A tryptophan on a helix of the bacterial quinol monooxygenase YgiN stood out at the site studied here, among tyrosines, phenylalanines and a second tryptophan, with acidic residues close by. The binder was a nanobody, numbered sequentially along its chain rather than by an antibody scheme. All structures were computed, and the effect of each mutation was inferred from a model's assessment of the interface, not measured.

Target sequence: MGRVVIACYAPRAGREEELHHLAREHVPRLRAEGLVTGREPIISVATDGTVVEVFEWVSEAAIAAAHESAAVRAMWDEFERVSTYVPIGSLTEAARLFSEFAPLPSVSATPPPGHE

Starting nanobody: QVQLQESGGGLVQAGGSLRLSCAASGTLFRNNIMGWYRQAPGKERELVASISNIGVINYADSVKGRFTISRDNAKNTVYLQMNSLKPEDTAVYYCAVTRAVPGSADPPPDYWGQGTQVTVSS

Folding the sequences together gives this model.
């Protein structure tokens, strides 16, 4: 049986969109390496901007194998440039009886107004 | 490359204390876990204590309440204060640095120190 995990990525200032892109790519890239099950991840955003991902490794051995994969290590380099990892317990939502998060925004939506 | 230098091991009587230090040089992963593992003769290497770059700490059940891990991020140094030592704590203690990765409870360390002997006499 797999290992279901909660990973929390706090974005570095100004890198939120890059983190969102990486979060959507995370499980697909692990799946290409055979490291995760067919279960789709749940990706959400806390009020402080932290991205919360629930996903499933195929096994504990798959976690160890990820450390040896050049493709996975390159992906982790990308995550490290745009985020830090924080425990779920550090989020305000985690102290509530029921933790509620917003869904990760869709990439296929109408582009936001140009105020950049 | 990361290099790890342990210090502070030695011989101590049961009930005594030792403090281990390990300084890391070179480029560390931005999201990292520094920690201590130990290996007694004839046994597998086991995690003793770990501390992440943001201060998340884990201890093996066998050392909870007796050992305290801390780190100084400015010096890239991890410490293990070992109190109330028992003969069962006798082992080679290894400093380790591990890349923190999403969803891994026990990732294999990426770098190891040479080890320092801790011997607790009866």
């Amino acid at each position: 049986m797999g290992r279901v995990v909660i990973a929390c990525y706090a974005p570095r200032a100004g890198r939120e969109e890059e983190l969102h892109h990486l979060a959507r790519e995370h499980v697909p890239r692990l799946r290409a390496e055979g490291l995760v099950t067919g279960r789709e991840p749940i990706i959400s955003v806390a009020t402080d901007g932290t991205v919360v991902e629930v996903f499933e490794w195929v096994s504990e051995a798959a976690i160890a194998a990820a450390h040896e994969s050049a493709a996975v290590r390159a992906m982790w380099d990308e995550f490290e440039r745009v985020s830090t990892y924080v425990p779920i317990g550090s989020l305000t939502e985690a102290a509530r009886l029921f933790s509620e998060f917003a869904p990760l925004p869709s990439v296929s939506a109408t582009p936001p107004p140009g105020h950049e | 490359q990361v290099q790890l230098q342990e210090s502070g091991g030695g011989l101590v009587q049961a009930g005594g204390s030792l403090r281990l230090s390990c300084a890391a040089s070179g480029t560390l992963f931005r999201n990292n876990i520094m920690g201590w593992y130990r290996q007694a003769p004839g046994k597998e290497r086991e995690l003793v204590a770990s501390i992440s770059n943001i201060g998340v700490i884990n201890y093996a059940d066998s050392v909870k309440g007796r050992f305290t891990i801390s780190r100084d991020n400015a010096k890239n140094t991890v410490y293990l204060q070992m109190n109330s030592l028992k003969p069962e704590d006798t082992a080679v203690y290894y400093c380790a640095v591990t890349r923190a990765v999403p969803g891994s409870a026990d990732p294999p360390p990426d770098y190891w120190g040479q080890g320092t002997q801790v011997t607790v006499s009866s």

Each trial was made on the parent sequence, meaning the best design up to that point, and compared with it.

## Trial 1: L28I and R99Q

The binder's L28, in CDR1, had no steady target contact. Its R99, in CDR3, lay against target W76 and formed salt bridges with D77 and E80, but also sat near the positive R73. Predicted affinity was higher, and both mutations were carried forward.

I28 still made no steady contact, Q99 only grazed D77 and E80, and the backbone of binder R30 gained a hydrogen bond to E80. CDR1 may have settled into a better position, though neither mutation could be credited alone.

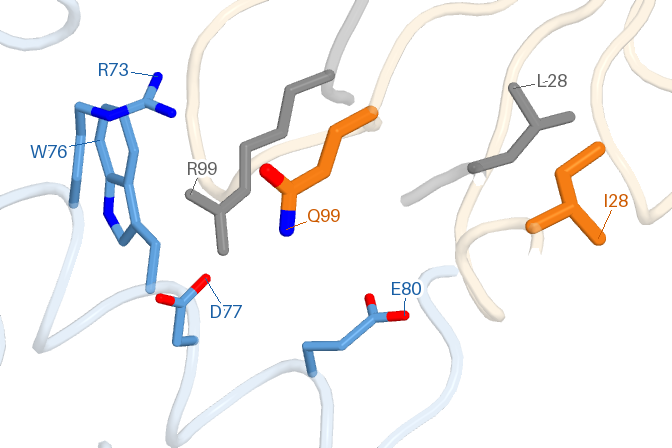
R99Q and L28I, with old side chains in gray, new ones in orange, and target R73, W76, D77 and E80 in blue. Dashes in these pictures mark polar contacts in a single prediction; the text counts only contacts that most of the models share.

## Trial 2: I54V

In CDR2, the binder's I54 rested on target V86 and P87. Shortening it by one carbon gave a predicted gain, and V54 joined the parent sequence. The valine only brushed target T84, Y85 and P87, so added contact did not explain the result. A smaller side chain may have let neighboring residues seat more easily.

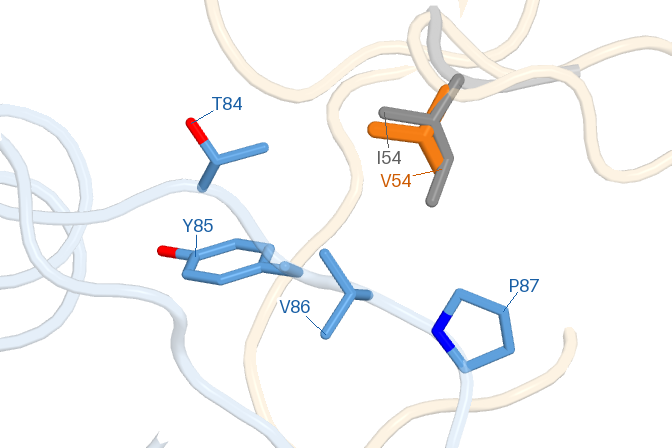
I54V beside target T84, Y85, V86 and P87.

## Trial 3: S104D

The binder's S104, in CDR3, leaned on target H67 and hydrogen-bonded to it. With aspartate there, the design was more likely to bind, by the model, and the mutation was kept. D104 retained a hydrogen bond to H67 and now lay against target I63. A carboxylate plausibly made a better partner for the histidine than a hydroxyl did.

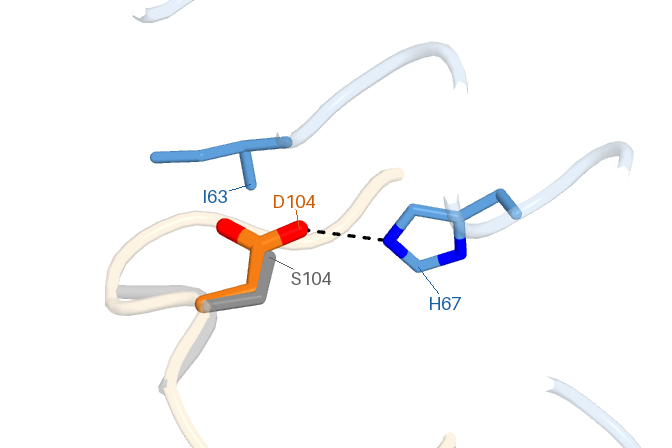
S104D with target I63 and H67.

## Trial 4: V54T and P107E

Both binder residues made only glancing contacts, V54 with target T84, Y85 and P87, and P107, in CDR3, with H67. The pair brought a large predicted loss and was dropped.

T54 hydrogen-bonded to the backbone of Y85, and E107 rested on H67, so the contacts gave no obvious cause. Losing proline may have loosened CDR3, or the new polar groups may have been costly to remove from water.

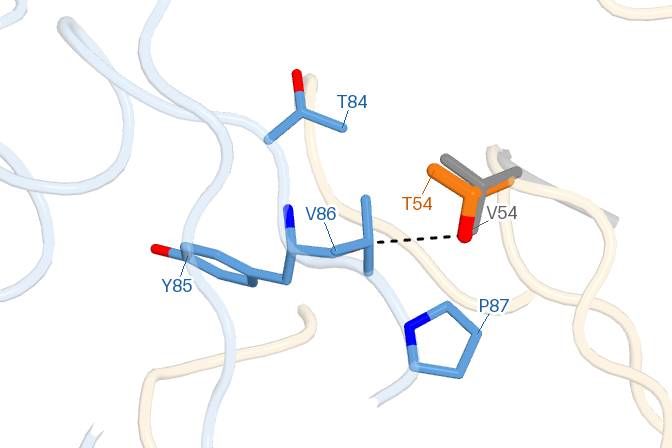
V54T next to target T84, Y85, V86 and P87.

## Trial 5: P102F

P102, in the binder's CDR3, nestled among the target's aromatic Y9, W76, F79 and Y85. Phenylalanine was expected to reduce affinity sharply, so proline stayed.

F102 reached target A7 and H26 as well as Y9, F79 and Y85, and its backbone hydrogen-bonded to W76. However, binder A100 lost its contact with Y85, and binder R30 its bond to the E80 backbone. The larger residue probably entered the pocket at the expense of the loop shape that proline had held.

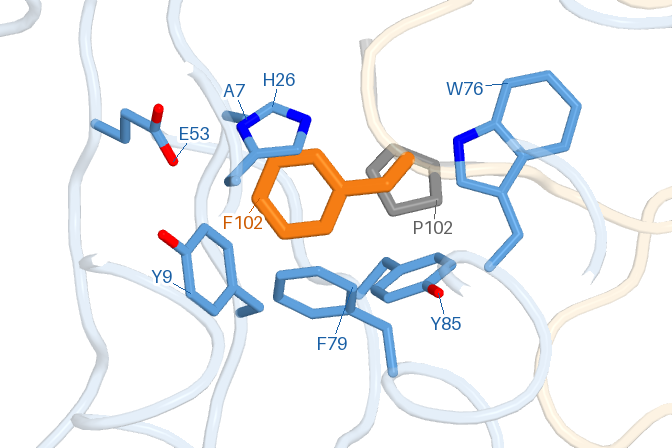
P102F among target A7, Y9, H26, W76, F79 and Y85.

## Trial 6: R30N

The binder's R30, in CDR1, lay against the like-charged target R12 and made two hydrogen bonds with E80, one from its own backbone and one to the target's. Predicted affinity was about the same with asparagine, which was not adopted.

N30 left R12, rested on E80 and kept the bond from its own backbone. That bond needed no particular side chain, which may explain the tolerance.

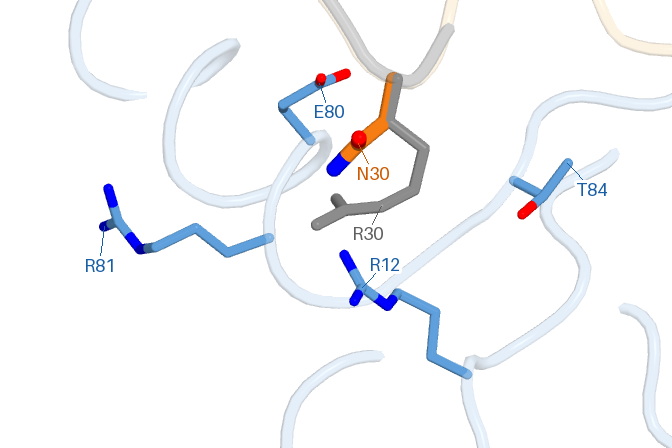
R30N near target R12, E80, R81 and T84.

## Trial 7: Q99R and D106N

In the binder's CDR3, Q99 just reached target D77, while D106 had no lasting contact. Mutating both produced neither a predicted gain nor a loss, and the parent sequence stood. R99 formed a salt bridge with D77 but came close to target R73, so attraction and repulsion may have cancelled. N106 found no steady partner.

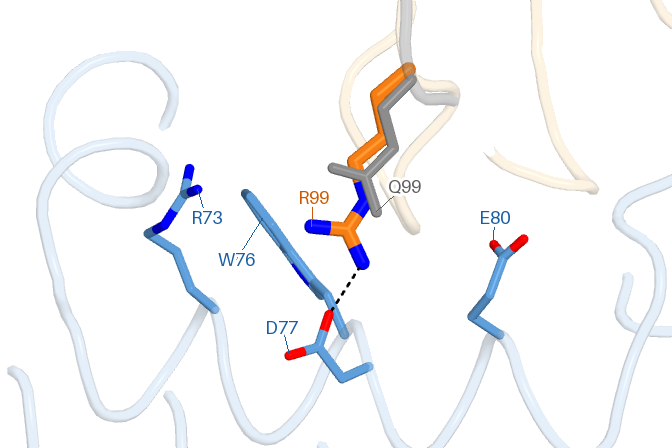
Q99R with target R73, W76, D77 and E80.

## Trial 8: P102Y

Tyrosine replaced the binder's P102 in the pocket formed by target Y9, W76, F79 and Y85. By the model, this design was far less likely to bind, and it was set aside.

Y102 touched the same residues as the phenylalanine had and added hydrogen bonds to target Y9 and E53. Even with its hydroxyl satisfied, it apparently could not substitute for proline's compact ring and restricted backbone.

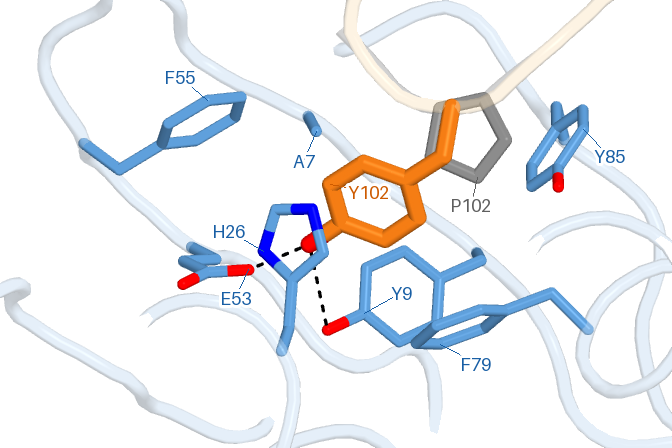
P102Y among target A7, Y9, H26, E53, F55, F79 and Y85.

## Trial 9: R30N and P102W

This trial changed binder R30, which contacted target R12 and E80, along with P102 in the aromatic pocket. Predicted affinity was much lower, and neither mutation was kept.

The model could not place the binder with confidence, leaving no new contacts to interpret. Since R30N alone had been neutral, the likely cause was the tryptophan, bulkier still than the other rings tried at 102.

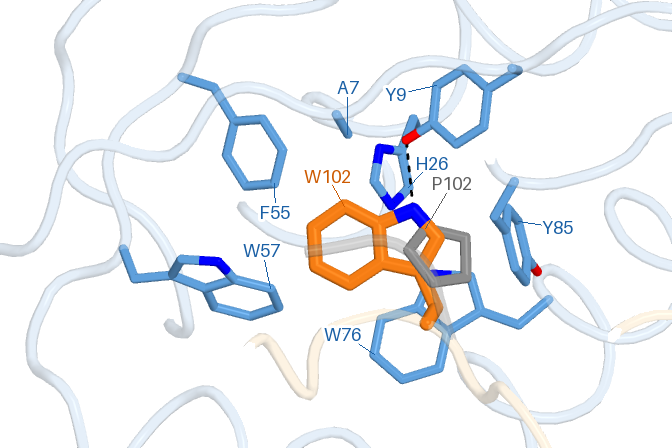
P102W with target A7, Y9, H26, F55, W57, W76 and Y85.

## Trial 10: R30N and D104W

Binder R30, beside target R12 and E80, was mutated together with D104, which touched target I63 and hydrogen-bonded to H67. The result was a predicted loss, so the parent sequence was retained.

N30 behaved as it had alone. W104 spread over target I63, A64 and H67 without the hydrogen bond, and binder P102 lost contact with target F79. D104W was the more probable cause, suggesting that extra nonpolar surface did not make up for the polar link to H67.

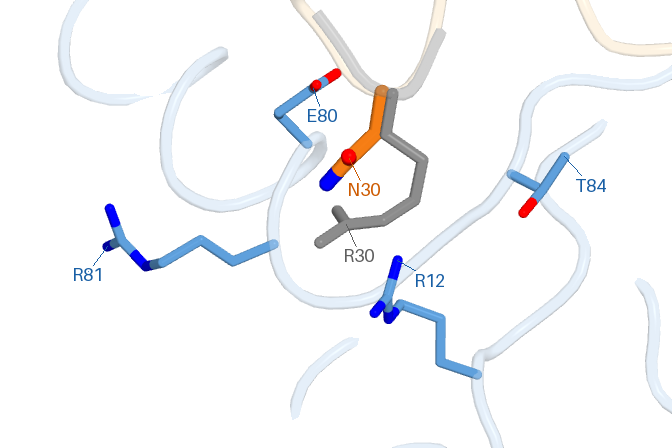
R30N beside target R12, E80, R81 and T84.

## Trial 11: R30K and G103W

The binder's G103, in CDR3, hydrogen-bonded through its backbone to target W57, while R30 engaged target R12 and E80. Together, the mutations were expected to reduce affinity greatly, and both were discarded.

No reliable bound arrangement emerged. Lysine preserved the charge at 30, whereas tryptophan added great bulk where there had been no side chain. That made G103W the stronger suspect, although it was not tested alone.

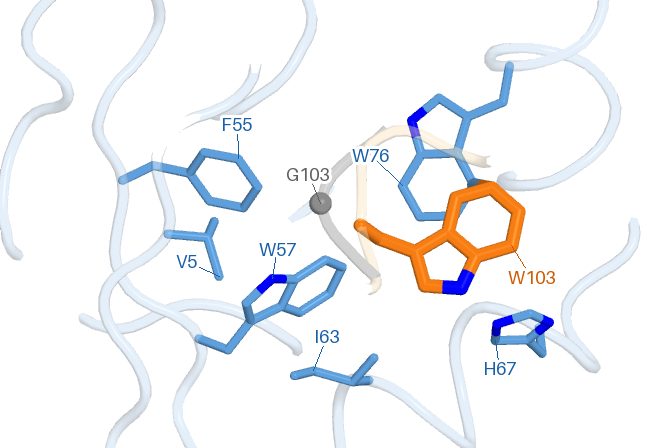
G103W among target V5, F55, W57, I63, H67 and W76.

## Trial 12: F29S and D106N

F29, in the binder's CDR1, skimmed target E80, and binder D106 had no steady partner. The model found the variant about as likely to bind as the parent sequence, which stayed in place. S29 touched E80 just as lightly, and N106 made no stable contact. Neither original side chain seemed to contribute much to the interface.

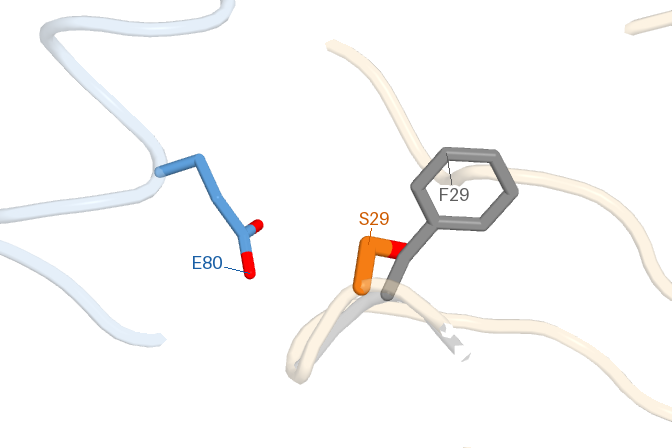
F29S next to target E80.

## Trial 13: A100S and G103R

Within CDR3, binder A100 sat against target Y85, and G103 made its backbone bond to target W57. A large predicted loss followed, and the pair was not carried forward.

The modelled complex was too uncertain for contacts to be assigned. Arginine may have been too large for the glycine's place, and serine may have suited the Y85 ring less well than alanine, but their effects could not be separated.

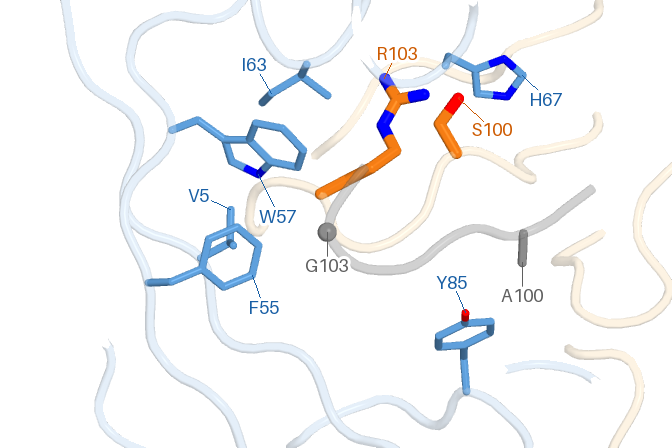
G103R and A100S with target V5, F55, W57, I63, H67 and Y85.

## Trial 14: D104R

This mutation reversed the charge of binder D104, which lay on target I63 and hydrogen-bonded to H67. Predicted affinity fell steeply, and aspartate was retained.

R104 still touched I63 but had no bond to H67. Serine and aspartate had both made that bond, while tryptophan and arginine had not, so the position appeared to favor a small hydrogen-bond acceptor.

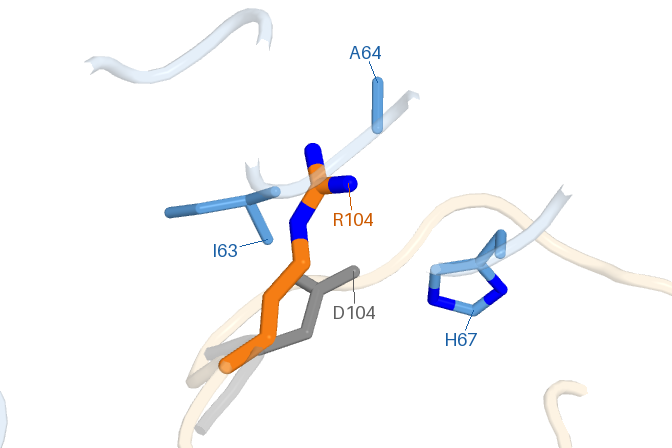
D104R near target I63, A64 and H67.

## Trial 15: Q99R

Binder Q99, in faint contact with target D77, was returned to the starting arginine with no accompanying mutation. Expected affinity was essentially unchanged, and glutamine stayed.

R99 rested on target W76, hydrogen-bonded to its backbone and formed a salt bridge with D77, while binder F29 settled against target E80. Repulsion from nearby target R73 may have offset these additions. The result also cautioned against crediting R99Q for the first trial's predicted gain, although the parent sequence had changed since then.

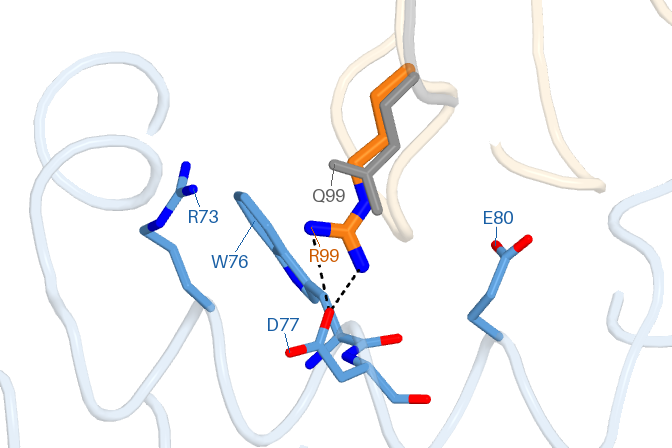
Q99R beside target R73, W76, D77 and E80.

## Trial 16: F29Y and V56L

The binder's F29 lightly touched target E80, and its V56, in CDR2, rested on target P87. Enlarging both left predicted affinity about level, and neither mutation was adopted.

Y29 hydrogen-bonded to target D77 and pressed against E80, and L56 stayed on P87. Binder R30 lost its bond to the E80 backbone, so CDR1 may simply have traded one interaction for another.

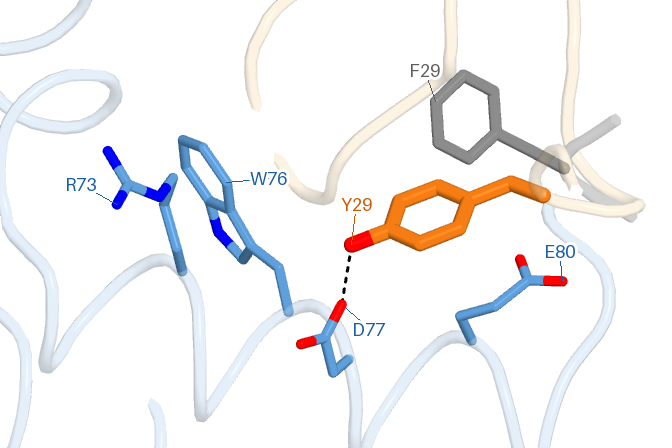
F29Y with target R73, W76, D77 and E80.

## Trial 17: G103K

Lysine took the place of binder G103, whose backbone bonded to target W57. This single mutation made binding far less likely, by the model, and was rejected.

As with the other replacements of this glycine, the binder could not be positioned reliably, but here no second mutation shared the blame. The site probably lacked room for a long side chain, or the loop needed a backbone turn that glycine adopts most easily.

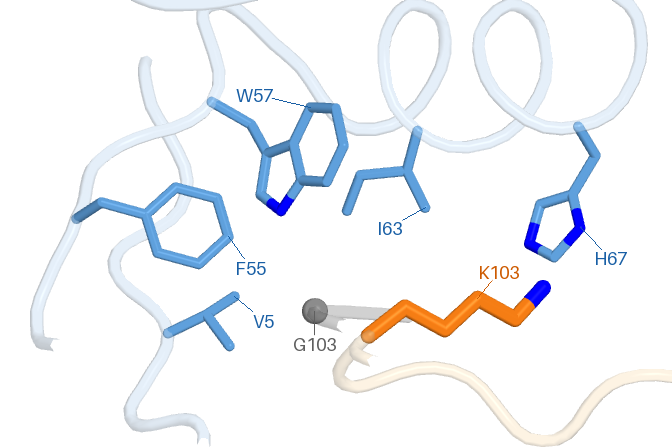
G103K among target V5, F55, W57, I63 and H67.

## Trial 18: N31V and P102G

N31, in the binder's CDR1, hydrogen-bonded to target E80 and to the backbones of S83 and Y85, and lay against T84 and Y85. Binder P102 occupied the aromatic pocket. The predicted loss was large, and both original residues stayed.

V31 had no steady contact, and G102 only skimmed target W57, W76 and Y85. A new salt bridge from binder D110 to target R73 did not compensate. Removing a polar network and emptying the pocket could each have been costly, and their shares were unknown.

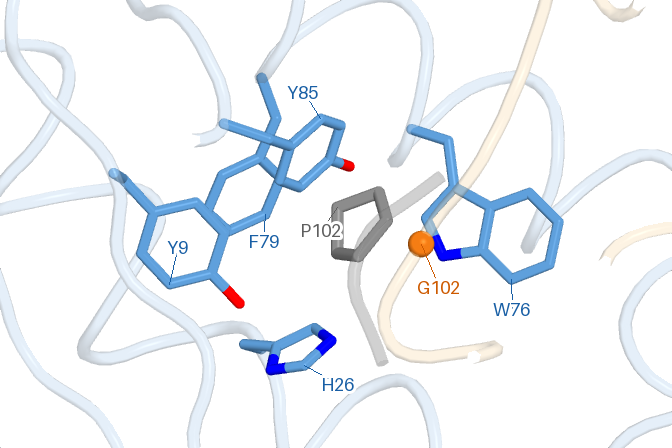
P102G with target Y9, H26, W76, F79 and Y85.

## Trial 19: V101Y

The binder's V101, in CDR3, sat against target W76. Tyrosine was expected to reduce affinity and was not kept.

Y101 touched target H67 as well as W76, and binder F29 gained contact with target E80. These contacts did not account for the result, though a large ring may have strained the fit of the adjacent loop residues.

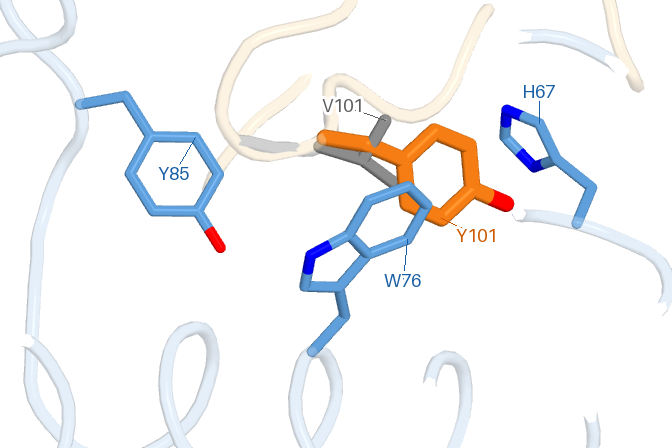
V101Y near target H67, W76 and Y85.

## The best design

The best design was the parent sequence established in trial 3, carrying L28I, I54V, R99Q and S104D. By the model, it was far more likely to bind than the starting nanobody, and its interface was predicted with confidence.

Final sequence: QVQLQESGGGLVQAGGSLRLSCAASGTIFRNNIMGWYRQAPGKERELVASISNVGVINYADSVKGRFTISRDNAKNTVYLQMNSLKPEDTAVYYCAVTQAVPGDADPPPDYWGQGTQVTVSS

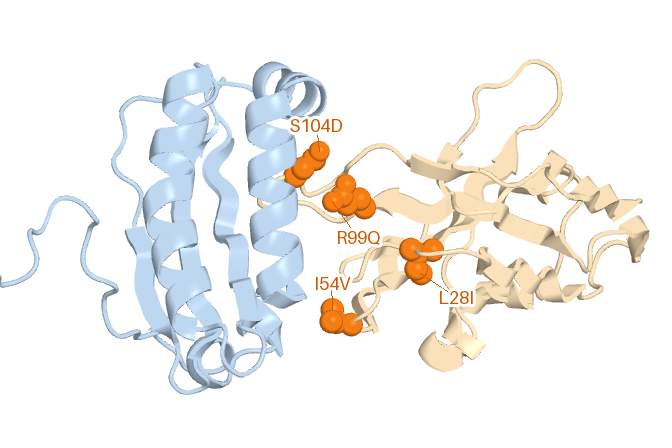
The whole final complex, with the target in pale blue, the binder in pale orange and the side chains that differ from the start as orange spheres.

## What the predictions favored

The predictions favored a run of compact CDR3 residues against the target's aromatic site: A100 on Y85, V101 on W76, P102 among Y9, W76, F79 and Y85, and G103 bonded through its backbone to W57. At binder position 104, aspartate was the best partner tried for target H67, which binder P108 also touched. In CDR1, N31 tied the binder to target E80 and the S83 to Y85 strand, although its contribution was never isolated. In CDR2, valine was preferred to isoleucine at 54, and either valine or leucine at 56 covered target P87. Binder positions 29, 30, 99 and 106 tolerated some variation.

The changes to avoid, by the model, were aromatic residues at binder positions 101 and 102, large side chains at 103, and bulky or positive ones at 104. Several such mutations added contacts yet lowered predicted affinity, which suggested that this target rewarded a compact, well-shaped loop more than a larger area of contact.